User: The target is an AraC-type arabinose-binding/dimerisation domain-containing protein from Alphaproteobacteria.

Target sequence: MSNALRIVRGRFGRVALLDMDRPLVRHAHPHCHVLLKVEGADTQFSVRDRLVPLTDESAVLINAWEPHAYAHDQARPKTVILALYIEPQWLGHFRSNWVASHAPDFFDTNVGSITPDNMVQLVTRPAT

Starting minibinder: SEELKRRLREIRELAGDLLKQAKESGNPEVDELIEQYREVVREVDEADDDDDDDDELRRNYKRLRRIQEEAYFLLIEDLARKNR

Computed backbone of the complex, before any changes:
């Protein structure tokens, strides 16, 4: 059954649910990027020419203007990806004194670990 | 500045490669972006032999950046329409 895919916009940026069955060439954009596998085959992105896995346990994190490509192996089944395009202004909401124009490297790494503990810490992490 | 020239070359390449991929989808909206891309590239090439003005470099960088972003989201929308 095919699903209709959507782009939802808000003050935070955009969320897109993408049915990704083919690679995308290298590109860059001003939004920070969080990429989560929702369904389908494990896959990967190339970020600054380094392969970063996208799995049930691994998210891809991309800073503003970091060049990246969707490096899907077309021999594998398609992957449904939840793509967050986050406005830098919105990210400043969660980090005092962070401004994208002065500190474009919001993420320290291009890979995020997804575990039950990380999901709980993400929703309960106001104390730091 | 040399940093602006480097960024301009990079975005020109990214936008060109992305438009080439987007054209393969057959989306006619991409043809309009290709024409806009060609116009900017022509203006950039006409400026290569002169003293570069940082304001003109920034203007053309922003134009290519916009074109690349629009091409990207047209391609993403096209991928969304092709789901099963």
């Amino acid at each position: 059954m095919s699903n209709a895919l959507r782009i939802v916009r808000g003050r935070f940026g955009r969320v897109a649910l993408l049915d990704m069955d083919r690679p995308l060439v290298r590109h860059a954009h001003p939004h920070c990027h969080v990429l989560l596998k929702v369904e389908g085959a494990d896959t990967q992105f190339s970020v600054r020419d380094r392969l970063v896995p996208l799995t049930d346990e691994s998210a891809v994190l991309i800073n503003a203007w970091e060049p990246h490509a969707y490096a899907h192996d077309q021999a594998r089944p398609k992957t449904v990806i939840l793509a967050l395009y986050i406005e830098p202004q919105w990210l400043g909401h969660f980090r005092s004194n962070w401004v994208a124009s002065h500190a474009p490297d919001f993420f320290d790494t291009n890979v995020g670990s997804i575990t039950p503990d990380n999901m709980v810490q993400l929703v309960t992490r106001p104390a730091t | 500045s040399e940093e602006l020239k480097r960024r301009l070359r990079e975005i020109r390449e990214l936008a060109g490669d992305l438009l080439k991929q987007a054209k393969e989808s057959g989306n006619p909206e991409v043809d309009e972006l290709i024409e806009q891309y060609r116009e900017v590239v022509r203006e950039v090439d006409e400026a290569d032999d002169d003293d570069d003005d940082d304001d003109e470099l920034r203007r053309n960088y922003k134009r290519l950046r916009r074109i690349q972003e629009e091409a990207y989201f047209l391609l993403i929308e096209d991928l969304a329409r092709k789901n099963r």

Expert: All structures and effects on binding described here are computed predictions, not measurements.

User: Binder Tyr72, in helix 3, packs against target His27, His29 and Tyr85 and hydrogen-bonds to Tyr85. Is the Tyr72→Trp mutant predicted to bind weaker or stronger than the starting design, our reference?

Expert: Weaker, most likely. No reliable pose emerges. Tryptophan may be too bulky here, and it lacks tyrosine's hydroxyl.

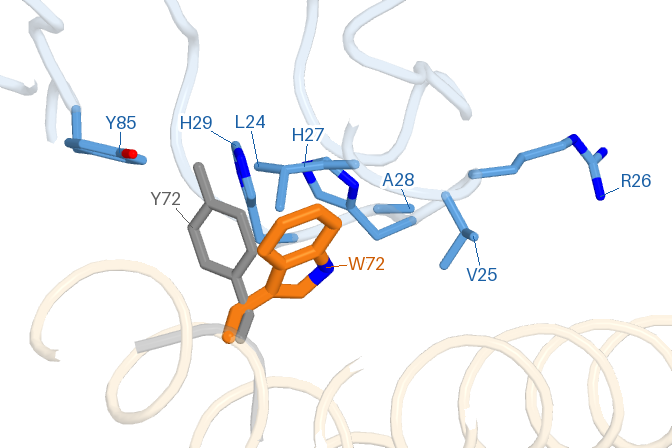
Tyr72→Trp overlaid on the reference pose near target His27, His29 and Tyr85, with the old side chain gray, the new one orange and target residues blue. Dashes in these pictures mark polar contacts in a single prediction; only those that persist from model to model count as bonds in the text.

User: Binder Leu18, in helix 1, rests on target Val25. Does Leu18→Met compromise predicted binding?

Expert: No, it's a predicted improvement and becomes the reference. Met18 packs against target His27, perhaps because its longer, flexible chain reaches farther, although binder Leu79 loses target Met20.

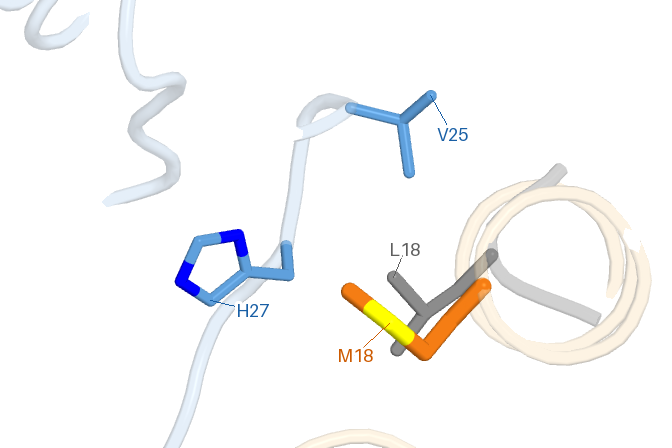
Leu18→Met beside target Val25 and His27.

User: Evaluate Tyr72→Asn, replacing the binder ring that meets target His27, His29 and Tyr85.

Expert: It probably underperforms the reference by a wide margin, with no dependable pose. Asparagine can hydrogen-bond but seems too short to fill the ring's place.

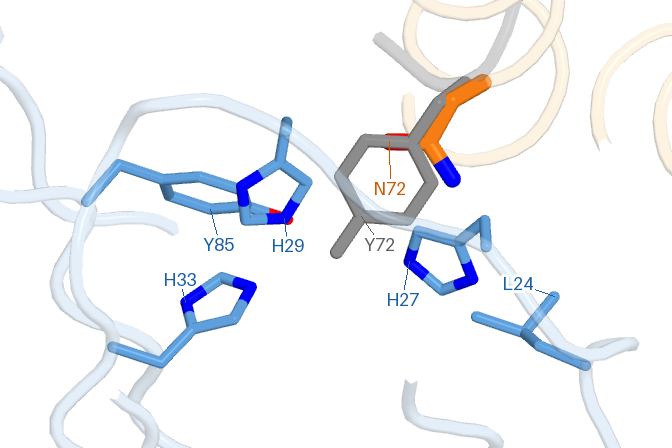
Tyr72→Asn near target His27, His29 and Tyr85.

User: Binder Asp52 lies in a loop without steady target contact. Is Asp52→Ala a gain, a loss or neutral?

Expert: Neutral, as modelled, so the reference stays. Alanine makes no steady contact either, suggesting this charge matters little.

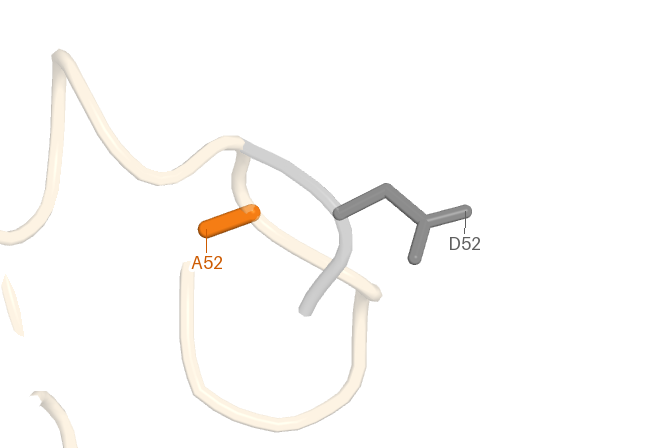
Asp52→Ala, with no target residue nearby.

User: Binder Met18 and Gln68 touch target His27, and Gln68 hydrogen-bonds to Ala28's backbone. Binder Leu75 meets target Leu24, while Arg84 has no steady partner. Which direction does modelled binding move with Met18→Ser, Gln68→Val, Leu75→Trp and Arg84→Thr?

Expert: Sharply downward in the prediction, leaving no convincing pose. Serine offers less packing, valine cannot form that hydrogen bond and tryptophan may crowd Leu24, but their effects cannot be separated.

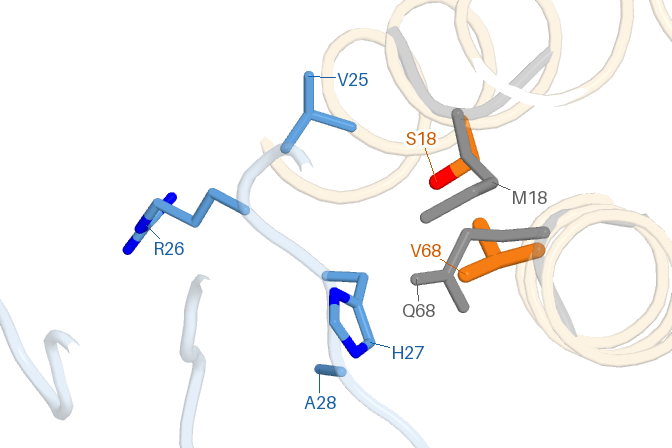
Gln68→Val and Met18→Ser overlaid on the reference pose near target Val25, His27 and Ala28.

User: Binder Asp17, in helix 1, grazes target Val25. Does Asp17→Glu gain or lose predicted affinity?

Expert: It loses predicted affinity. Glutamate also only grazes Val25, so the contacts don't explain the drop.

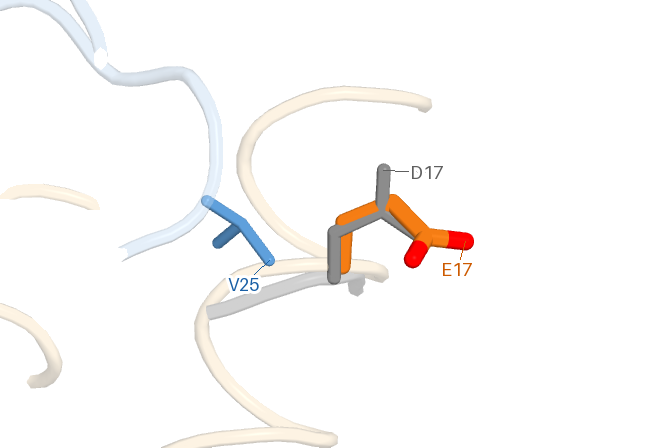
Asp17→Glu beside target Val25.

User: Binder Tyr72 faces target His27, His29 and Tyr85. Is the Tyr72→Lys mutant expected to bind weaker or stronger than the reference?

Expert: Much weaker, most likely, and its placement is uncertain. A flexible, charged chain is presumably a poor substitute for a flat ring among aromatic neighbours.

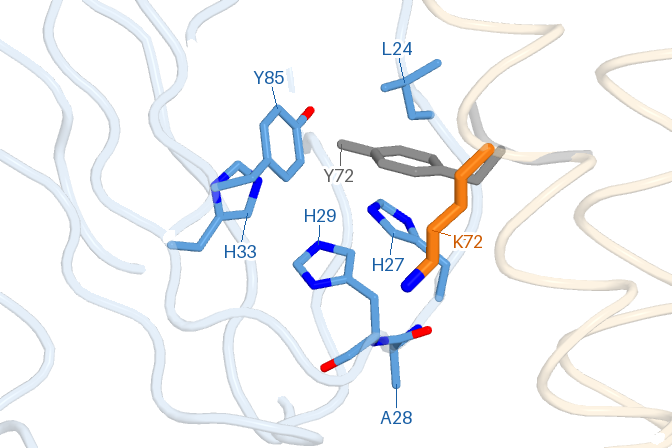
Tyr72→Lys overlaid on the reference pose near target His27, His29 and Tyr85.

User: Does Tyr72→His, among those same target residues, compromise modelled binding?

Expert: Yes, the prediction says it does. His72 keeps the packing on His27 and Tyr85 and the hydrogen bond to Tyr85, but loses His29. Binder Phe73 also loses target His31 and Tyr85. The smaller polar ring apparently does only part of tyrosine's job.

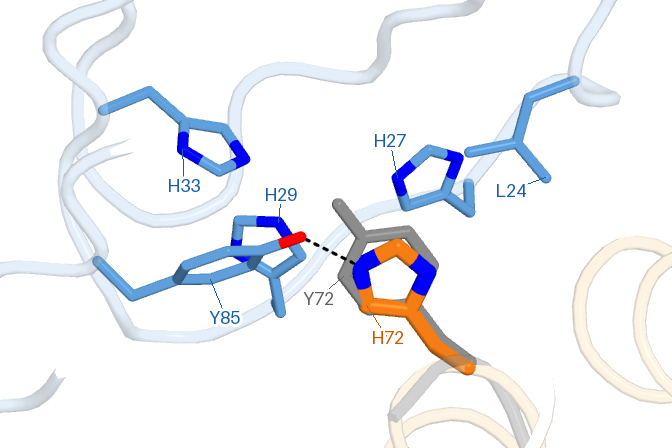
Tyr72→His near target His27, His29 and Tyr85.

User: Evaluate Arg84→Tyr at the binder's last residue, which has no steady target contact.

Expert: It probably matches the reference, which stays. Tyrosine only brushes target Val80, apparently too lightly to matter.

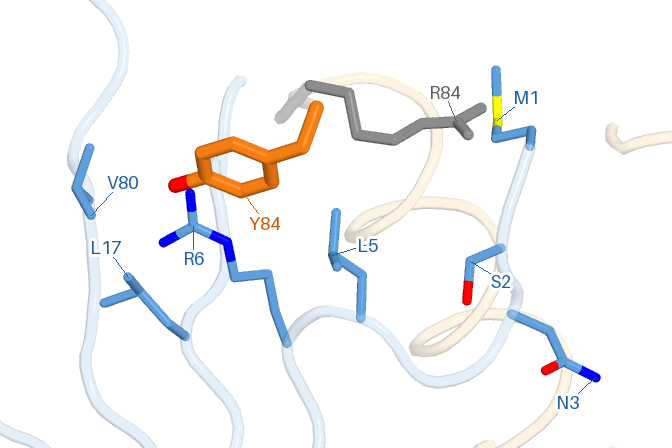
Arg84→Tyr near target Leu5, Arg6, Leu17 and Val80.

User: Binder Phe73 packs on target Arg14, His31 and Tyr85, and Leu79 skims Leu18, Asp19, Met20 and Leu24. Binder Ala80 meets target Arg6, and Asn83 meets Asp19. Label Phe73→Tyr, Leu79→Arg, Ala80→Gln and Asn83→Val together as gain, loss or neutral.

Expert: A predicted loss, without a trustworthy pose. Arginine may suit the largely hydrophobic patch at position 79 poorly, but any of the changes could contribute.

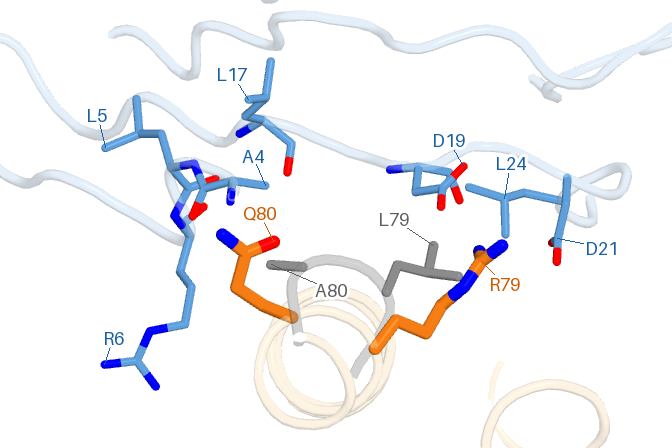
Leu79→Arg and Ala80→Gln overlaid on the reference pose near target Arg6, Asp19 and Leu24.

User: With Met18 in place, binder Tyr72 still contacts target His27, His29 and Tyr85. Which direction does predicted binding move with Tyr72→Trp now?

Expert: Steeply downward, as computed, again with no settled pose. The site seems to need tyrosine's particular size and hydroxyl, beyond simply an aromatic ring.

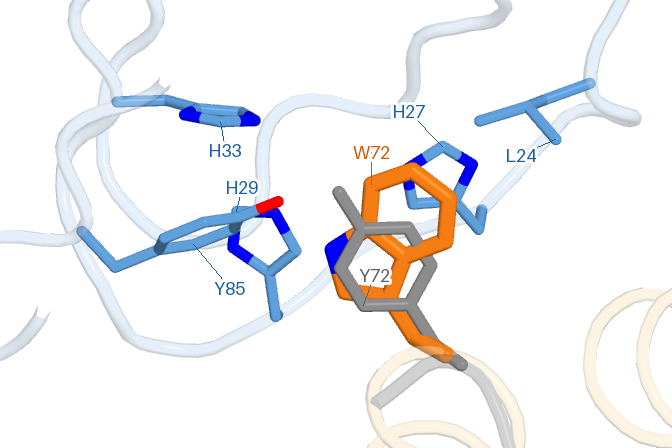
Tyr72→Trp overlaid on the reference pose near target Leu24, His27, His29 and Tyr85.

User: Binder Ser25, in helix 1, has no steady target contact. Does Ser25→Met gain or lose computed affinity?

Expert: It gains a great deal of predicted affinity and becomes the reference. Met25 packs on target Arg22, plausibly reaching the nonpolar stem of that side chain. Elsewhere, binder Glu77 now packs on target Leu5, and binder Leu79 packs on target Leu18 and forms a backbone hydrogen bond with Asp19. The added contact may help seat the end of helix 3.

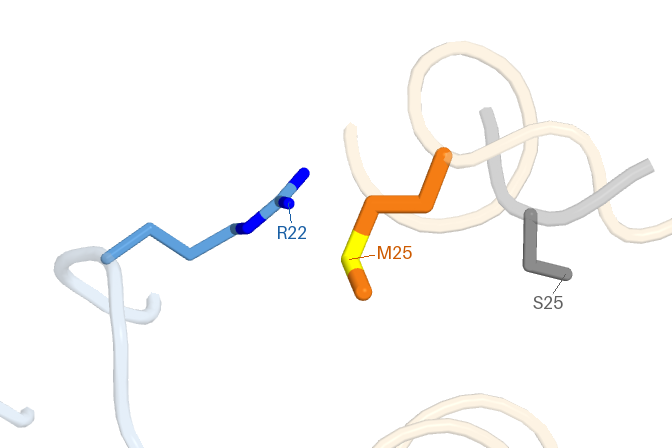
Ser25→Met beside target Arg22.

User: Binder Met25 touches target Arg22, and Phe73 touches Arg14, His31 and Tyr85. Binder Lys82 bonds backbone to backbone with target Ala4. Binder Arg84 now hydrogen-bonds to target Asp19's backbone and forms a salt bridge with Asp21, close to Arg22. Is the mutant with Met25→Leu, Phe73→Tyr, Lys82→Leu and Arg84→Glu predicted to bind weaker or stronger?

Expert: Far weaker, most likely, with no reliable pose. Glutamate could repel Asp21 and leucine might not reach Arg22, though neither effect is isolated.

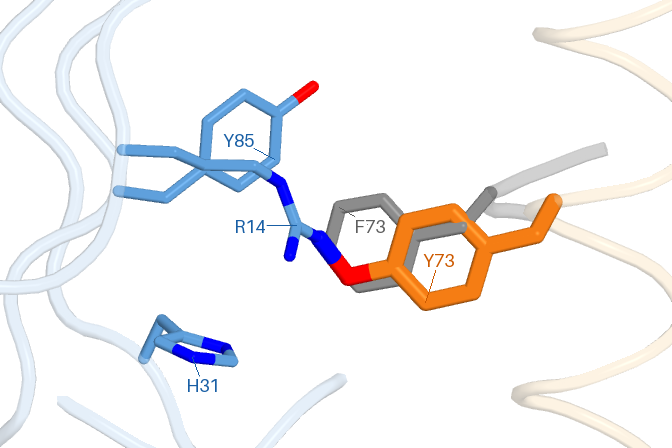
Phe73→Tyr near target Arg14, His31 and Tyr85.

User: Binder Glu77, in helix 3, lies against target Leu5. Is Glu77→Ile expected to compromise binding?

Expert: Yes, severely, in the prediction. Isoleucine hardly reaches Leu5. Binder Arg81 picks up target Asn3, but binder Phe73 loses target His31 and Tyr85, and binder Leu75 loses target Leu24. Branching near the backbone may shift how the helix sits.

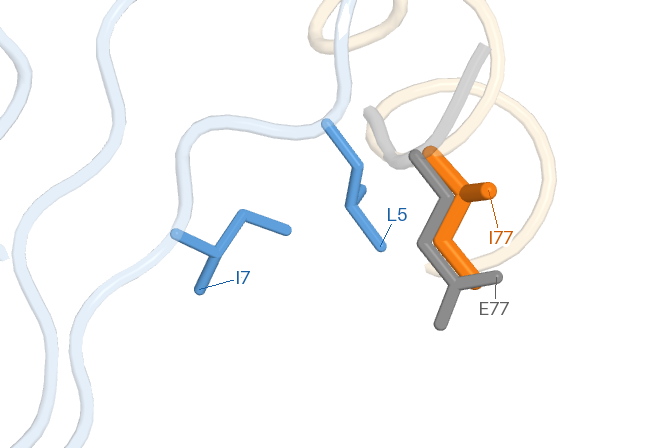
Glu77→Ile beside target Leu5 and Ile7.

User: Binder Glu10 grazes target Pro67, while Gln21 packs on Leu24 and Val25 and hydrogen-bonds to the Pro23 and Val25 backbone. Binder Phe73 meets target Arg14, His31 and Tyr85. Binder Leu79 packs on target Leu18 and Leu24, its backbone bonding to Arg6 and Asp19. Evaluate Glu10→Arg, Gln21→Arg, Phe73→Tyr and Leu79→Ile.

Expert: The mutant probably falls far below the reference, and no clear pose emerges. Losing Gln21's hydrogen bonds is one possible cause. Phe73→Tyr recurs in losing mutants, but never alone, so it is only a suspect.

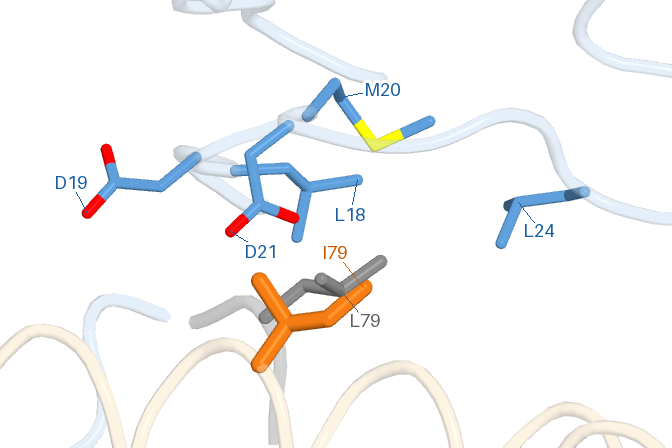
Leu79→Ile overlaid on the reference pose near target Leu18, Asp19 and Leu24.

User: Binder Arg65 packs on target Trp65, Leu75 on Leu24, and Leu79 on Leu18 and Leu24. Binder Lys82 has its backbone bond to target Ala4. Label Arg65→Ala, Leu75→Ile, Leu79→Phe and Lys82→Arg together as gain, loss or neutral.

Expert: A predicted gain, making this the reference. Ala65 scarcely touches Trp65, and Ile75 keeps Leu24. Phe79 retains its backbone bonds and covers target Leu18, Met20 and Arg22. Arg82 keeps its bond and adds packing on Ala4 and Arg6. Binder Met18 and Tyr72 also gain target Leu24. Fuller packing may explain the result, but no single change can take the credit.

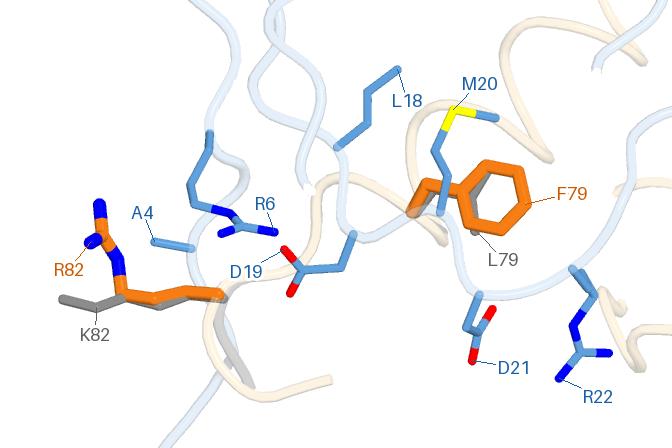
Leu79→Phe and Lys82→Arg near target Ala4, Arg6, Leu18, Met20 and Arg22.

User: Binder Tyr37, in helix 2, has no steady target contact. Which direction does computed binding move with Tyr37→Gln?

Expert: Nowhere; predicted binding stays about flat, and the reference stands. Glutamine makes no steady contact either.

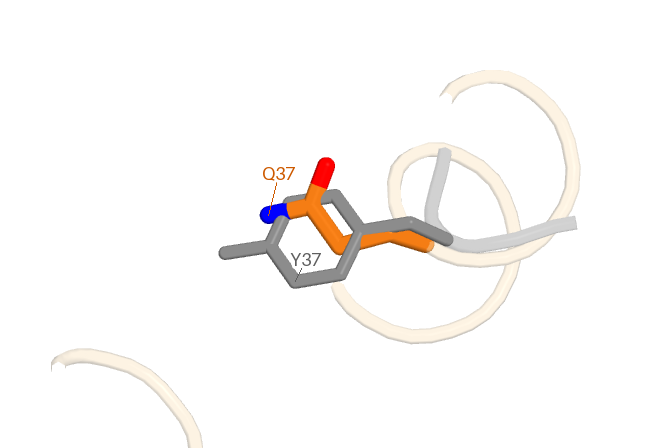
Tyr37→Gln, with no target residue nearby.

User: Which design is best overall?

Expert: The one carrying Leu18→Met, Ser25→Met, Arg65→Ala, Leu75→Ile, Leu79→Phe and Lys82→Arg. Its interface is confidently modelled, and it is predicted to bind far better than the start.

Final sequence: SEELKRRLREIRELAGDMLKQAKEMGNPEVDELIEQYREVVREVDEADDDDDDDDELRRNYKRLARIQEEAYFLIIEDFARRNR

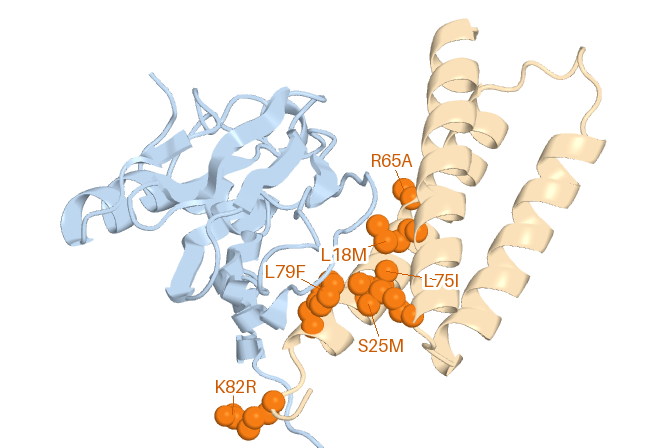
The final complex, with the target pale blue, the binder pale orange and changed side chains as orange spheres.

User: What does this target want from a binder?

Expert: The predictions favor helices 1 and 3 gripping the target loop from Arg22 to His29. Single changes support tyrosine at binder position 72, against target His27, His29 and Tyr85, and long, flexible methionines at 18 and 25, reaching His27 and Arg22. They also favor glutamate over isoleucine at 77 and aspartate over glutamate at 17.

Less directly, they favor binder Gln21 and Gln68 for hydrogen bonds to the loop's backbone, and Phe73 against target Arg14 and Tyr85. Hydrophobic side chains at binder positions 75, 76 and 79 cover target Leu24, Leu18 and Met20. The binder's tail makes backbone bonds to target Ala4 and Arg6, with Arg84 pairing with target Asp21.

They argue against Trp, Asn, Lys or His at binder position 72 and, more tentatively, against Tyr73, a charge at 79 or an acid at 84. The changes at positions 37 and 52, away from the target, make little predicted difference.